# Fitting a minibinder to a trypanosome Arp2/3 subunit

A helical protein surface that mixes oily, polar and charged side chains poses a chemical problem: a binder must cover the oily groups without stranding the others away from water or a partner. Here the surface belongs to actin-related protein 2/3 complex subunit 5 from Trypanosoma, and the binder is a 91-residue miniprotein.

Target sequence: MTQLTQIIDKLDTTTFPDMTFSSIRTIANYMNSHTTNNNDIENDISTLNTQQRDILMKVLYCCLANDSRSSATYFRWHEKLHAVAGSGAIIRVMTDRPKDTGEQTNNNRK

Starting binder: NAEELKEDVLVTYYFGQFIKKELKKGELPKWYIDILLNHLKKGYKFQKRSVKRFVKKNPNSKLGKFLKRMIRRIKKDIREIKKELKRLKSQ

Structure prediction before any mutation:
């Protein structure tokens, strides 16, 4: 069990997308301190199951919203996570949001 | 800190490439692409300032020339994404 999995397992994501930055600060600090080696990021992500990877994707989008000055860190983690989890993780995270993000009826393709 | 700057600029560029790919696929809703674009624009703005400072301190360096080129490419990608989003919304 890595430090990352321990941090993720403690998170309450039921308030996504409205998770406070204080509630995710430990993960944000972890990601910002682990920018020196791509292999370490890949190794951490490889230890996560699908559910934990979805949680990390939610965290990344919240970090980008609340900590744009560290955006390069979050882009880098997002790139590695996407390489493993694929676009399916993005789609799942998006559909785990309230429908009223302004586009509730936009999925009509007729 | 030059290596950190280079990495930050490159990852910002790759995020722009990711948005372009997802926009072309058409699988993600356009409001989500707008959110991603906004994040890219903020990251671009920050990296542009950092590169400008680096180039001032290191005129004519190879790294400085490369970073300026990458910043211009990111700006172009942002412009292209904005145009395509506008086109898709007008359909």
């Amino acid at each position: 069990m890595t430090q990352l999995t321990q941090i993720i397992d403690k998170l309450d994501t039921t308030t996504f997308p409205d998770m406070t930055f204080s509630s995710i600060r430990t993960i944000a600090n972890y990601m910002n301190s682990h920018t020196t080696n791509n292999n370490d990021i890949e190794n951490d992500i490889s230890t996560l199951n699908t559910q934990q990877r979805d949680i990390l994707m939610k965290v990344l989008y919240c970090c980008l919203a609340n900590d744009s000055r560290s955006s390069a860190t979050y882009f880098r983690w997002h790139e590695k996570l996407h390489a493993v989890a694929g676009s399916g993780a993005i789609i799942r995270v998006m559909t785990d949001r309230p429908k009223d993000t302004g586009e509730q009826t936009n999925n009509n393709r007729k | 800190n030059a290596e950190e700057l280079k990495e930050d600029v490159l990852v910002t560029y790759y995020f722009g490439q990711f948005i372009k790919k997802e926009l072309k696929k058409g699988e993600l809703p356009k409001w989500y692409i707008d959110i991603l674009l906004n994040h890219l624009k903020k990251g671009y703005k920050f990296q542009k300032r950092s590169v400008k400072r680096f180039v001032k301190k290191n005129p004519n360096s190879k790294l400085g020339k490369f970073l300026k080129r990458m910043i211009r490419r990111i700006k172009k990608d942002i412009r292209e994404i904005k145009k395509e989003l506008k086109r898709l919304k007008s359909q």

Each candidate makes a substitution in the running best, which is initially the starting binder. All structures and effects described here come from a computer model and, though plausible, have not been checked by experiment.

## The surface around target Ala72 and Phe75

Q: What does changing phenylalanine 46 to tyrosine do in the binder's second helix?

A: Predicted affinity is about the same, and the substitution is not kept. Phe46 only grazes target Arg69, and tyrosine finds no lasting partner despite its added hydroxyl.

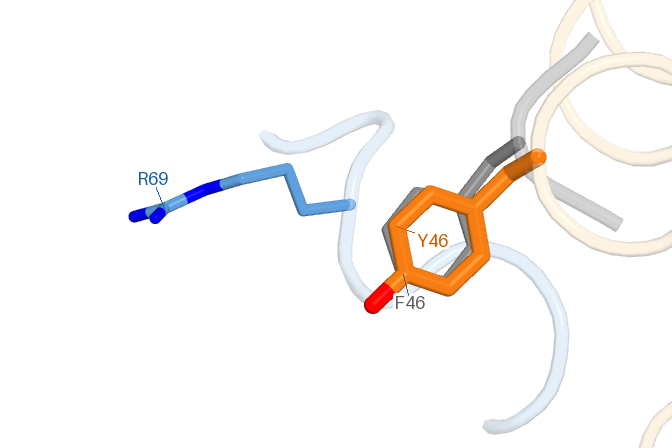
Phenylalanine 46 to tyrosine beside target Arg69, with the old side chain gray, the new one orange and target residues blue. These views use one predicted model apiece and draw its polar contacts as dashes; the text follows the consensus of the predictions, so the two can differ.

Q: What about glycine 43 to serine, a turn earlier?

A: This is predicted to weaken binding. Gly43 lies just within reach of target Ser71, and with serine the model cannot place the binder reliably. There may be little room for a side chain here.

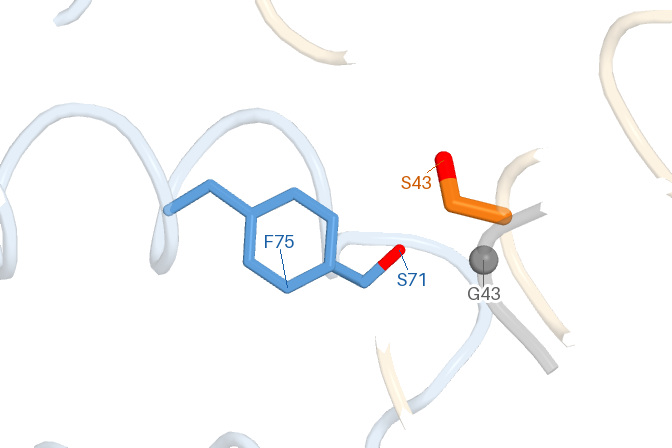
Glycine 43 to serine, with target Ser71 and Phe75.

Q: How does phenylalanine 15 to leucine fare in the first helix?

A: Predicted affinity decreases sharply. Phe15 rests against target Phe75 and His78, while the leucine candidate has no dependable binding position. Leucine is also oily, but probably cannot match a flat ring against these aromatic neighbors.

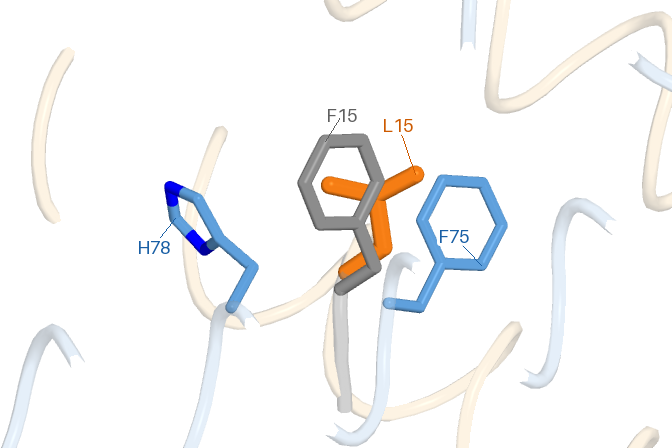
Phenylalanine 15 to leucine, laid onto the earlier design's pose, with target Phe75 and His78.

Q: What follows from changing valine 11 to lysine?

A: It is predicted to be harmless, but brings no gain and is not kept. Val11 touches target Phe75 and Arg76. Lysine lies against target Ala72 and Arg76 and hydrogen-bonds to target Thr35, including its backbone. Repulsion from the similarly positive Arg76 may cancel the benefit.

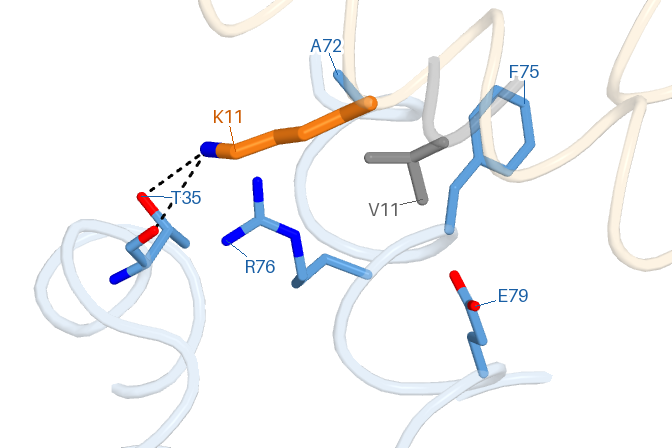
Valine 11 to lysine, with target Thr35, Ala72, Phe75, Arg76 and Glu79.

Q: And a charge reversal, aspartate 8 to lysine?

A: The candidate scores about level with the running best, so aspartate stays. Either side chain leans on target Ala72, whose methyl group has no charge to favor one over the other.

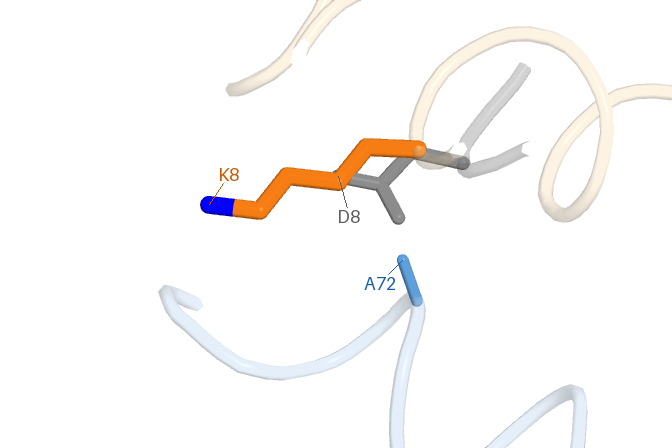
Aspartate 8 to lysine, with target Ala72.

Q: What happens on changing threonine 12 to tryptophan?

A: The binder is predicted to bind far more weakly. Thr12 sits against target Phe75, and with tryptophan the docking becomes uncertain. The bulky double ring probably overfills this space.

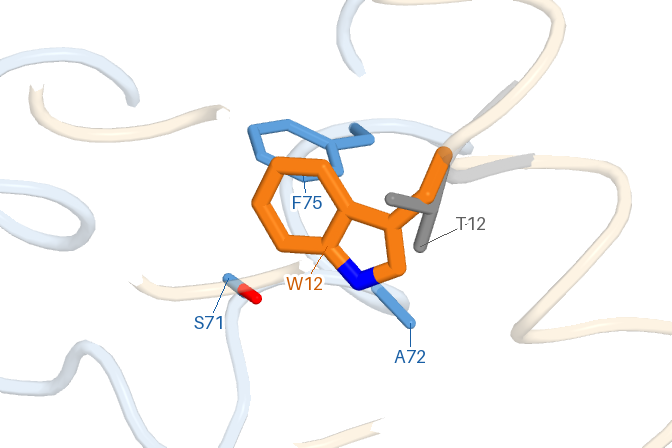
Threonine 12 to tryptophan, overlaid on the earlier design's pose, with target Ser71, Ala72 and Phe75.

Q: How does phenylalanine 15 to valine compare?

A: It scores far below the running best, and no trustworthy complex emerges. Short, branched valine likely cannot span target Phe75 and His78 as the ring does.

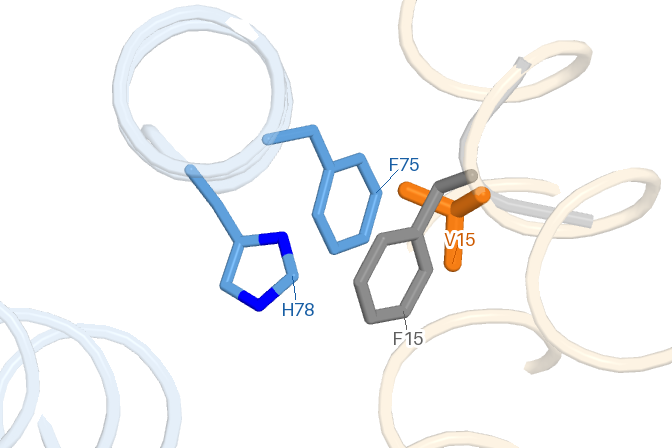
Phenylalanine 15 to valine, placed in the earlier design's pose, with target Phe75 and His78.

Q: What is the effect of threonine 12 to methionine?

A: It is predicted to be harmful. Threonine's contact with target Phe75 gives way to an unsettled arrangement. Methionine is long but flexible, which may explain why it costs less than tryptophan.

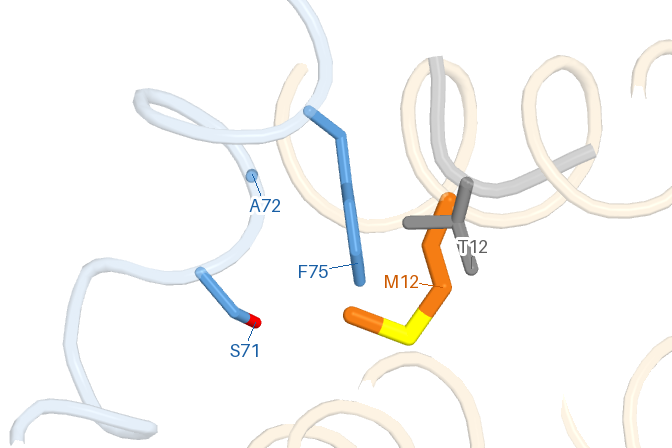
Threonine 12 to methionine, with target Ser71, Ala72 and Phe75.

Q: What comes of phenylalanine 15 to glycine?

A: Binding is predicted to weaken greatly, and the binder's placement is doubtful. No side chain remains to meet target Phe75 and His78, and glycine may also loosen the helix.

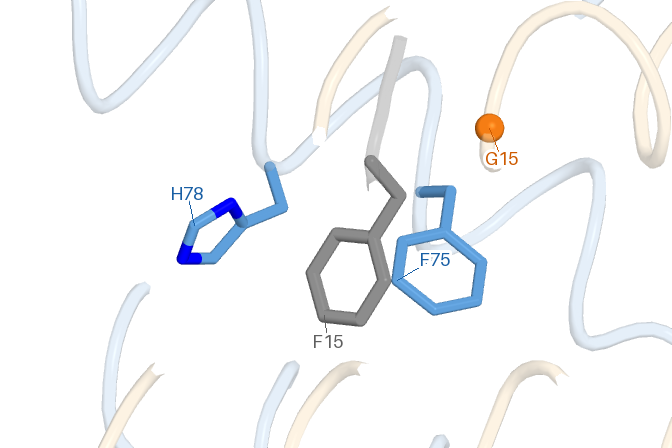
Phenylalanine 15 to glycine, with target Phe75 and His78.

Q: Where does glycine 43 to asparagine rank?

A: It scores below the running best. As with serine, the light touch on target Ser71 is replaced by an uncertain fit, again suggesting crowding.

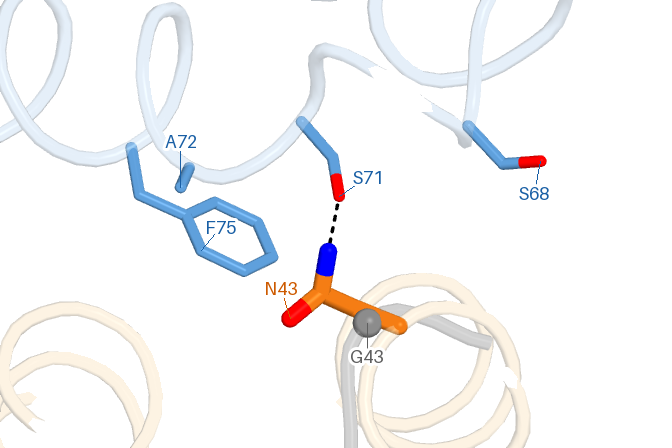
Glycine 43 to asparagine, with target Ser68, Ser71, Ala72 and Phe75.

## The flanks of the binder's contact helices

Q: What does leucine 36 to tryptophan do in the second helix?

A: Predicted affinity hardly moves, so leucine stays. Leu36 has no steady target partner in this design, whereas tryptophan reaches target His78 and Ile90. Added contact does not necessarily improve a design.

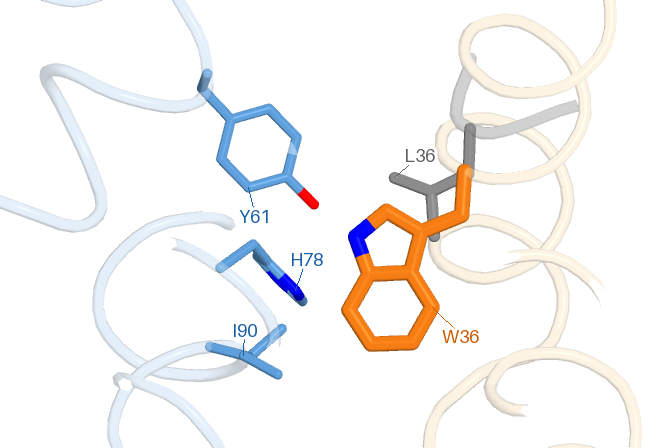
Leucine 36 to tryptophan, with target Tyr61, His78 and Ile90.

Q: How about leucine 10 to lysine in the first helix?

A: This is predicted to be helpful, and the candidate becomes the running best. Neither residue holds a contact with the target, so contacts do not explain the gain. Lysine may simply suit a position facing water.

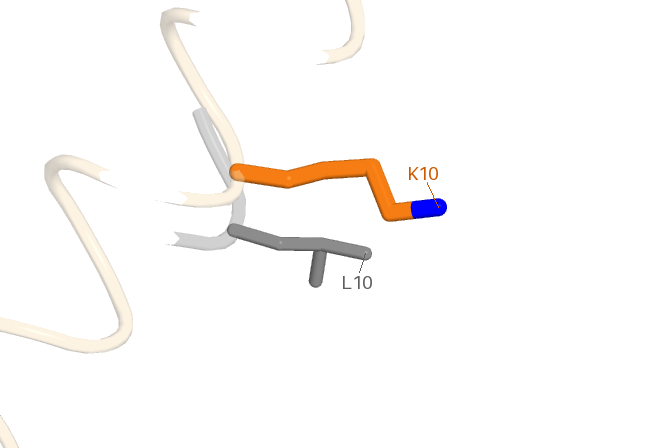
Leucine 10 to lysine, with no target residue near enough to draw.

Q: With Lys10 in place, what does tyrosine 14 to arginine do?

A: Predicted affinity increases greatly, and Arg14 is carried forward. Tyrosine has no stable target contact, but arginine lies along target Glu79 and forms a salt bridge with it. This pairing of opposite charges is the likely main reason. Elsewhere, the backbone of binder Glu7 gains a hydrogen bond to target Arg76, and the starting design's bond from binder Glu22 to target Ser87 reappears.

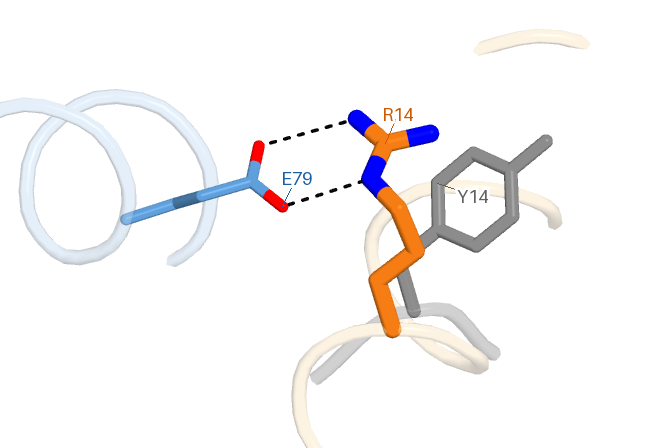
Tyrosine 14 to arginine, with target Glu79.

Q: What results from lysine 30 to proline, near the start of the second helix?

A: The candidate is predicted to bind more tightly, and Pro30 joins Lys10 and Arg14 in the running best. Position 30 has no steady target contact either way, but binder Phe18 now also reaches target Ile90. Proline often suits the first turn of a helix, so it may help indirectly by steadying the binder's shape.

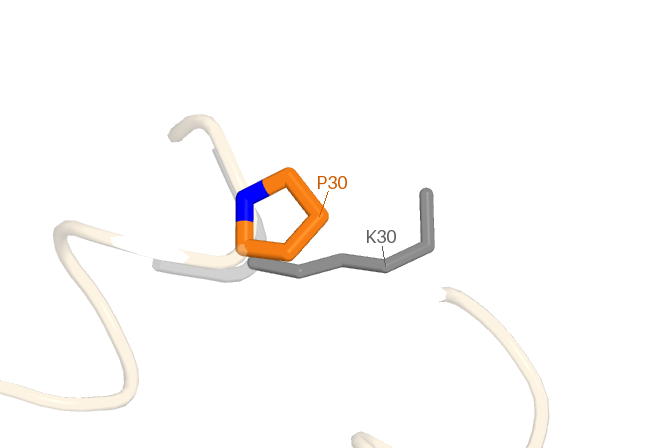
Lysine 30 to proline, with no target residue close enough to show.

## The patch around target His78 and His82

Q: How does this running best respond to phenylalanine 18 to tyrosine?

A: Predicted affinity decreases, and phenylalanine stays. Phe18 contacts target His78, His82 and Ile90. Tyrosine keeps the histidines and hydrogen-bonds to His82, but leaves Ile90. Binder Arg14 and Leu28 stop packing against target Glu79 and Ile90, respectively, and binder Glu22 loses its bond to target Ser87. Accommodating the hydroxyl seems to cost more than its bond returns.

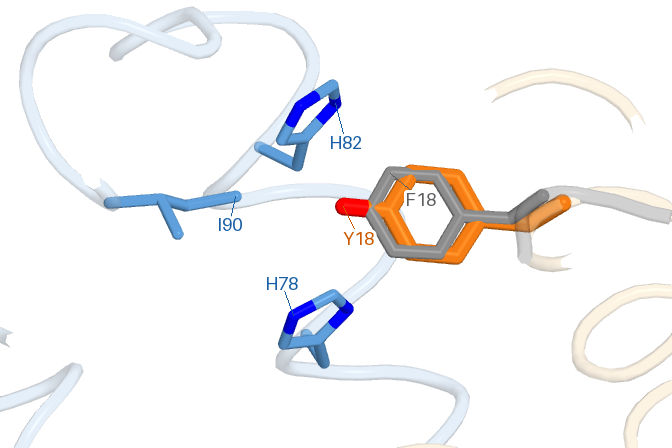
Phenylalanine 18 to tyrosine, with target His78, His82 and Ile90.

Q: What does phenylalanine 15 to leucine do alongside Lys10, Arg14 and Pro30?

A: It is again predicted to weaken binding greatly. Leucine keeps target Phe75 but misses His78. Binder Phe18 also parts from target His78 and Ile90, and binder Glu22 from target Ser87. Although binder Ile35 now meets target Tyr61, the losses suggest that the Phe15 ring helps seat its neighbors.

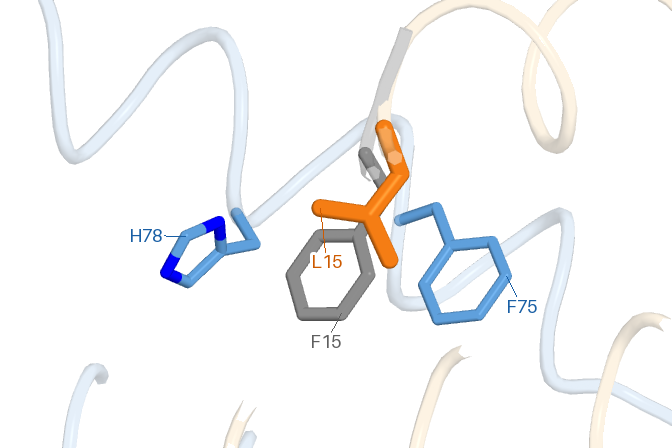
Phenylalanine 15 to leucine, with target Phe75 and His78.

Q: And phenylalanine 15 to tyrosine?

A: The candidate scores far below the running best and is set aside. The ring still meets target Phe75 and His78, and adds a hydrogen bond to His78. However, target Arg76 loses its backbone bond with binder Glu7 and a salt bridge with binder Asp8, while binder Arg14 no longer lies against target Glu79. The hydroxyl may nudge the first helix out of position.

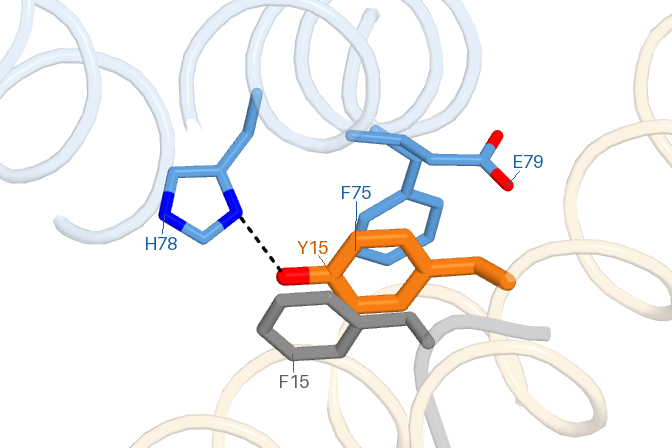
Phenylalanine 15 to tyrosine, with target Phe75, His78 and Glu79.

## The whole interface

The best design combines leucine 10 to lysine, tyrosine 14 to arginine and lysine 30 to proline. It scores far above the start, and its interface is modelled with confidence.

Final binder: NAEELKEDVKVTYRFGQFIKKELKKGELPPWYIDILLNHLKKGYKFQKRSVKRFVKKNPNSKLGKFLKRMIRRIKKDIREIKKELKRLKSQ

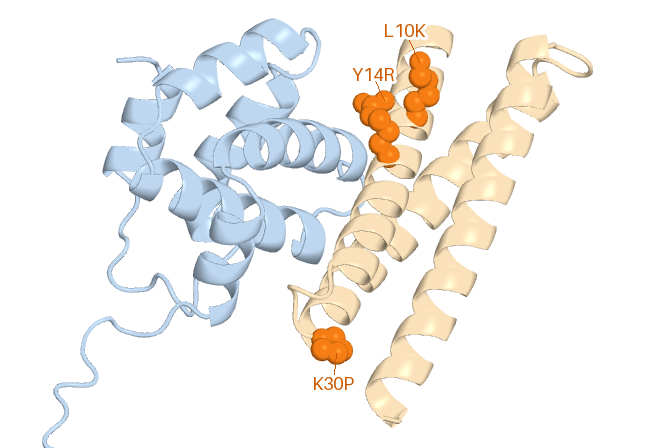
The final complex, with the target pale blue, the binder pale orange and side chains that differ from the start as orange spheres.

The predictions favor an aromatic center on the binder's first helix: Phe15 against target Phe75 and His78, and Phe18 against target His78, His82 and Ile90. Beside them, compact binder Val11 and Thr12 cover target Phe75. Matched polar groups surround this center, with binder Arg14 pairing with target Glu79, binder Asp8 and the Glu7 backbone with target Arg76, and binder Glu22 with target Ser87. Positions 8 and 11 each tolerate lysine, at least in the starting design.

Hydrophobic contacts extend the interface: binder Leu28 meets target Ile90 and Ile91, binder Tyr32 meets target Met94, and binder Leu36 meets target Tyr61. Binder His39, Lys42 and Phe46 follow the target stretch from Leu64 to Arg69. Away from direct contact, the model prefers lysine at binder position 10 and proline at 30.

The predictions argue against smaller, nonaromatic residues at binder position 15, larger ones at 12, and replacing Gly43, even with serine. They also disfavor tyrosine at 15 or 18, where a new hydrogen bond comes with lost contacts elsewhere along the interface.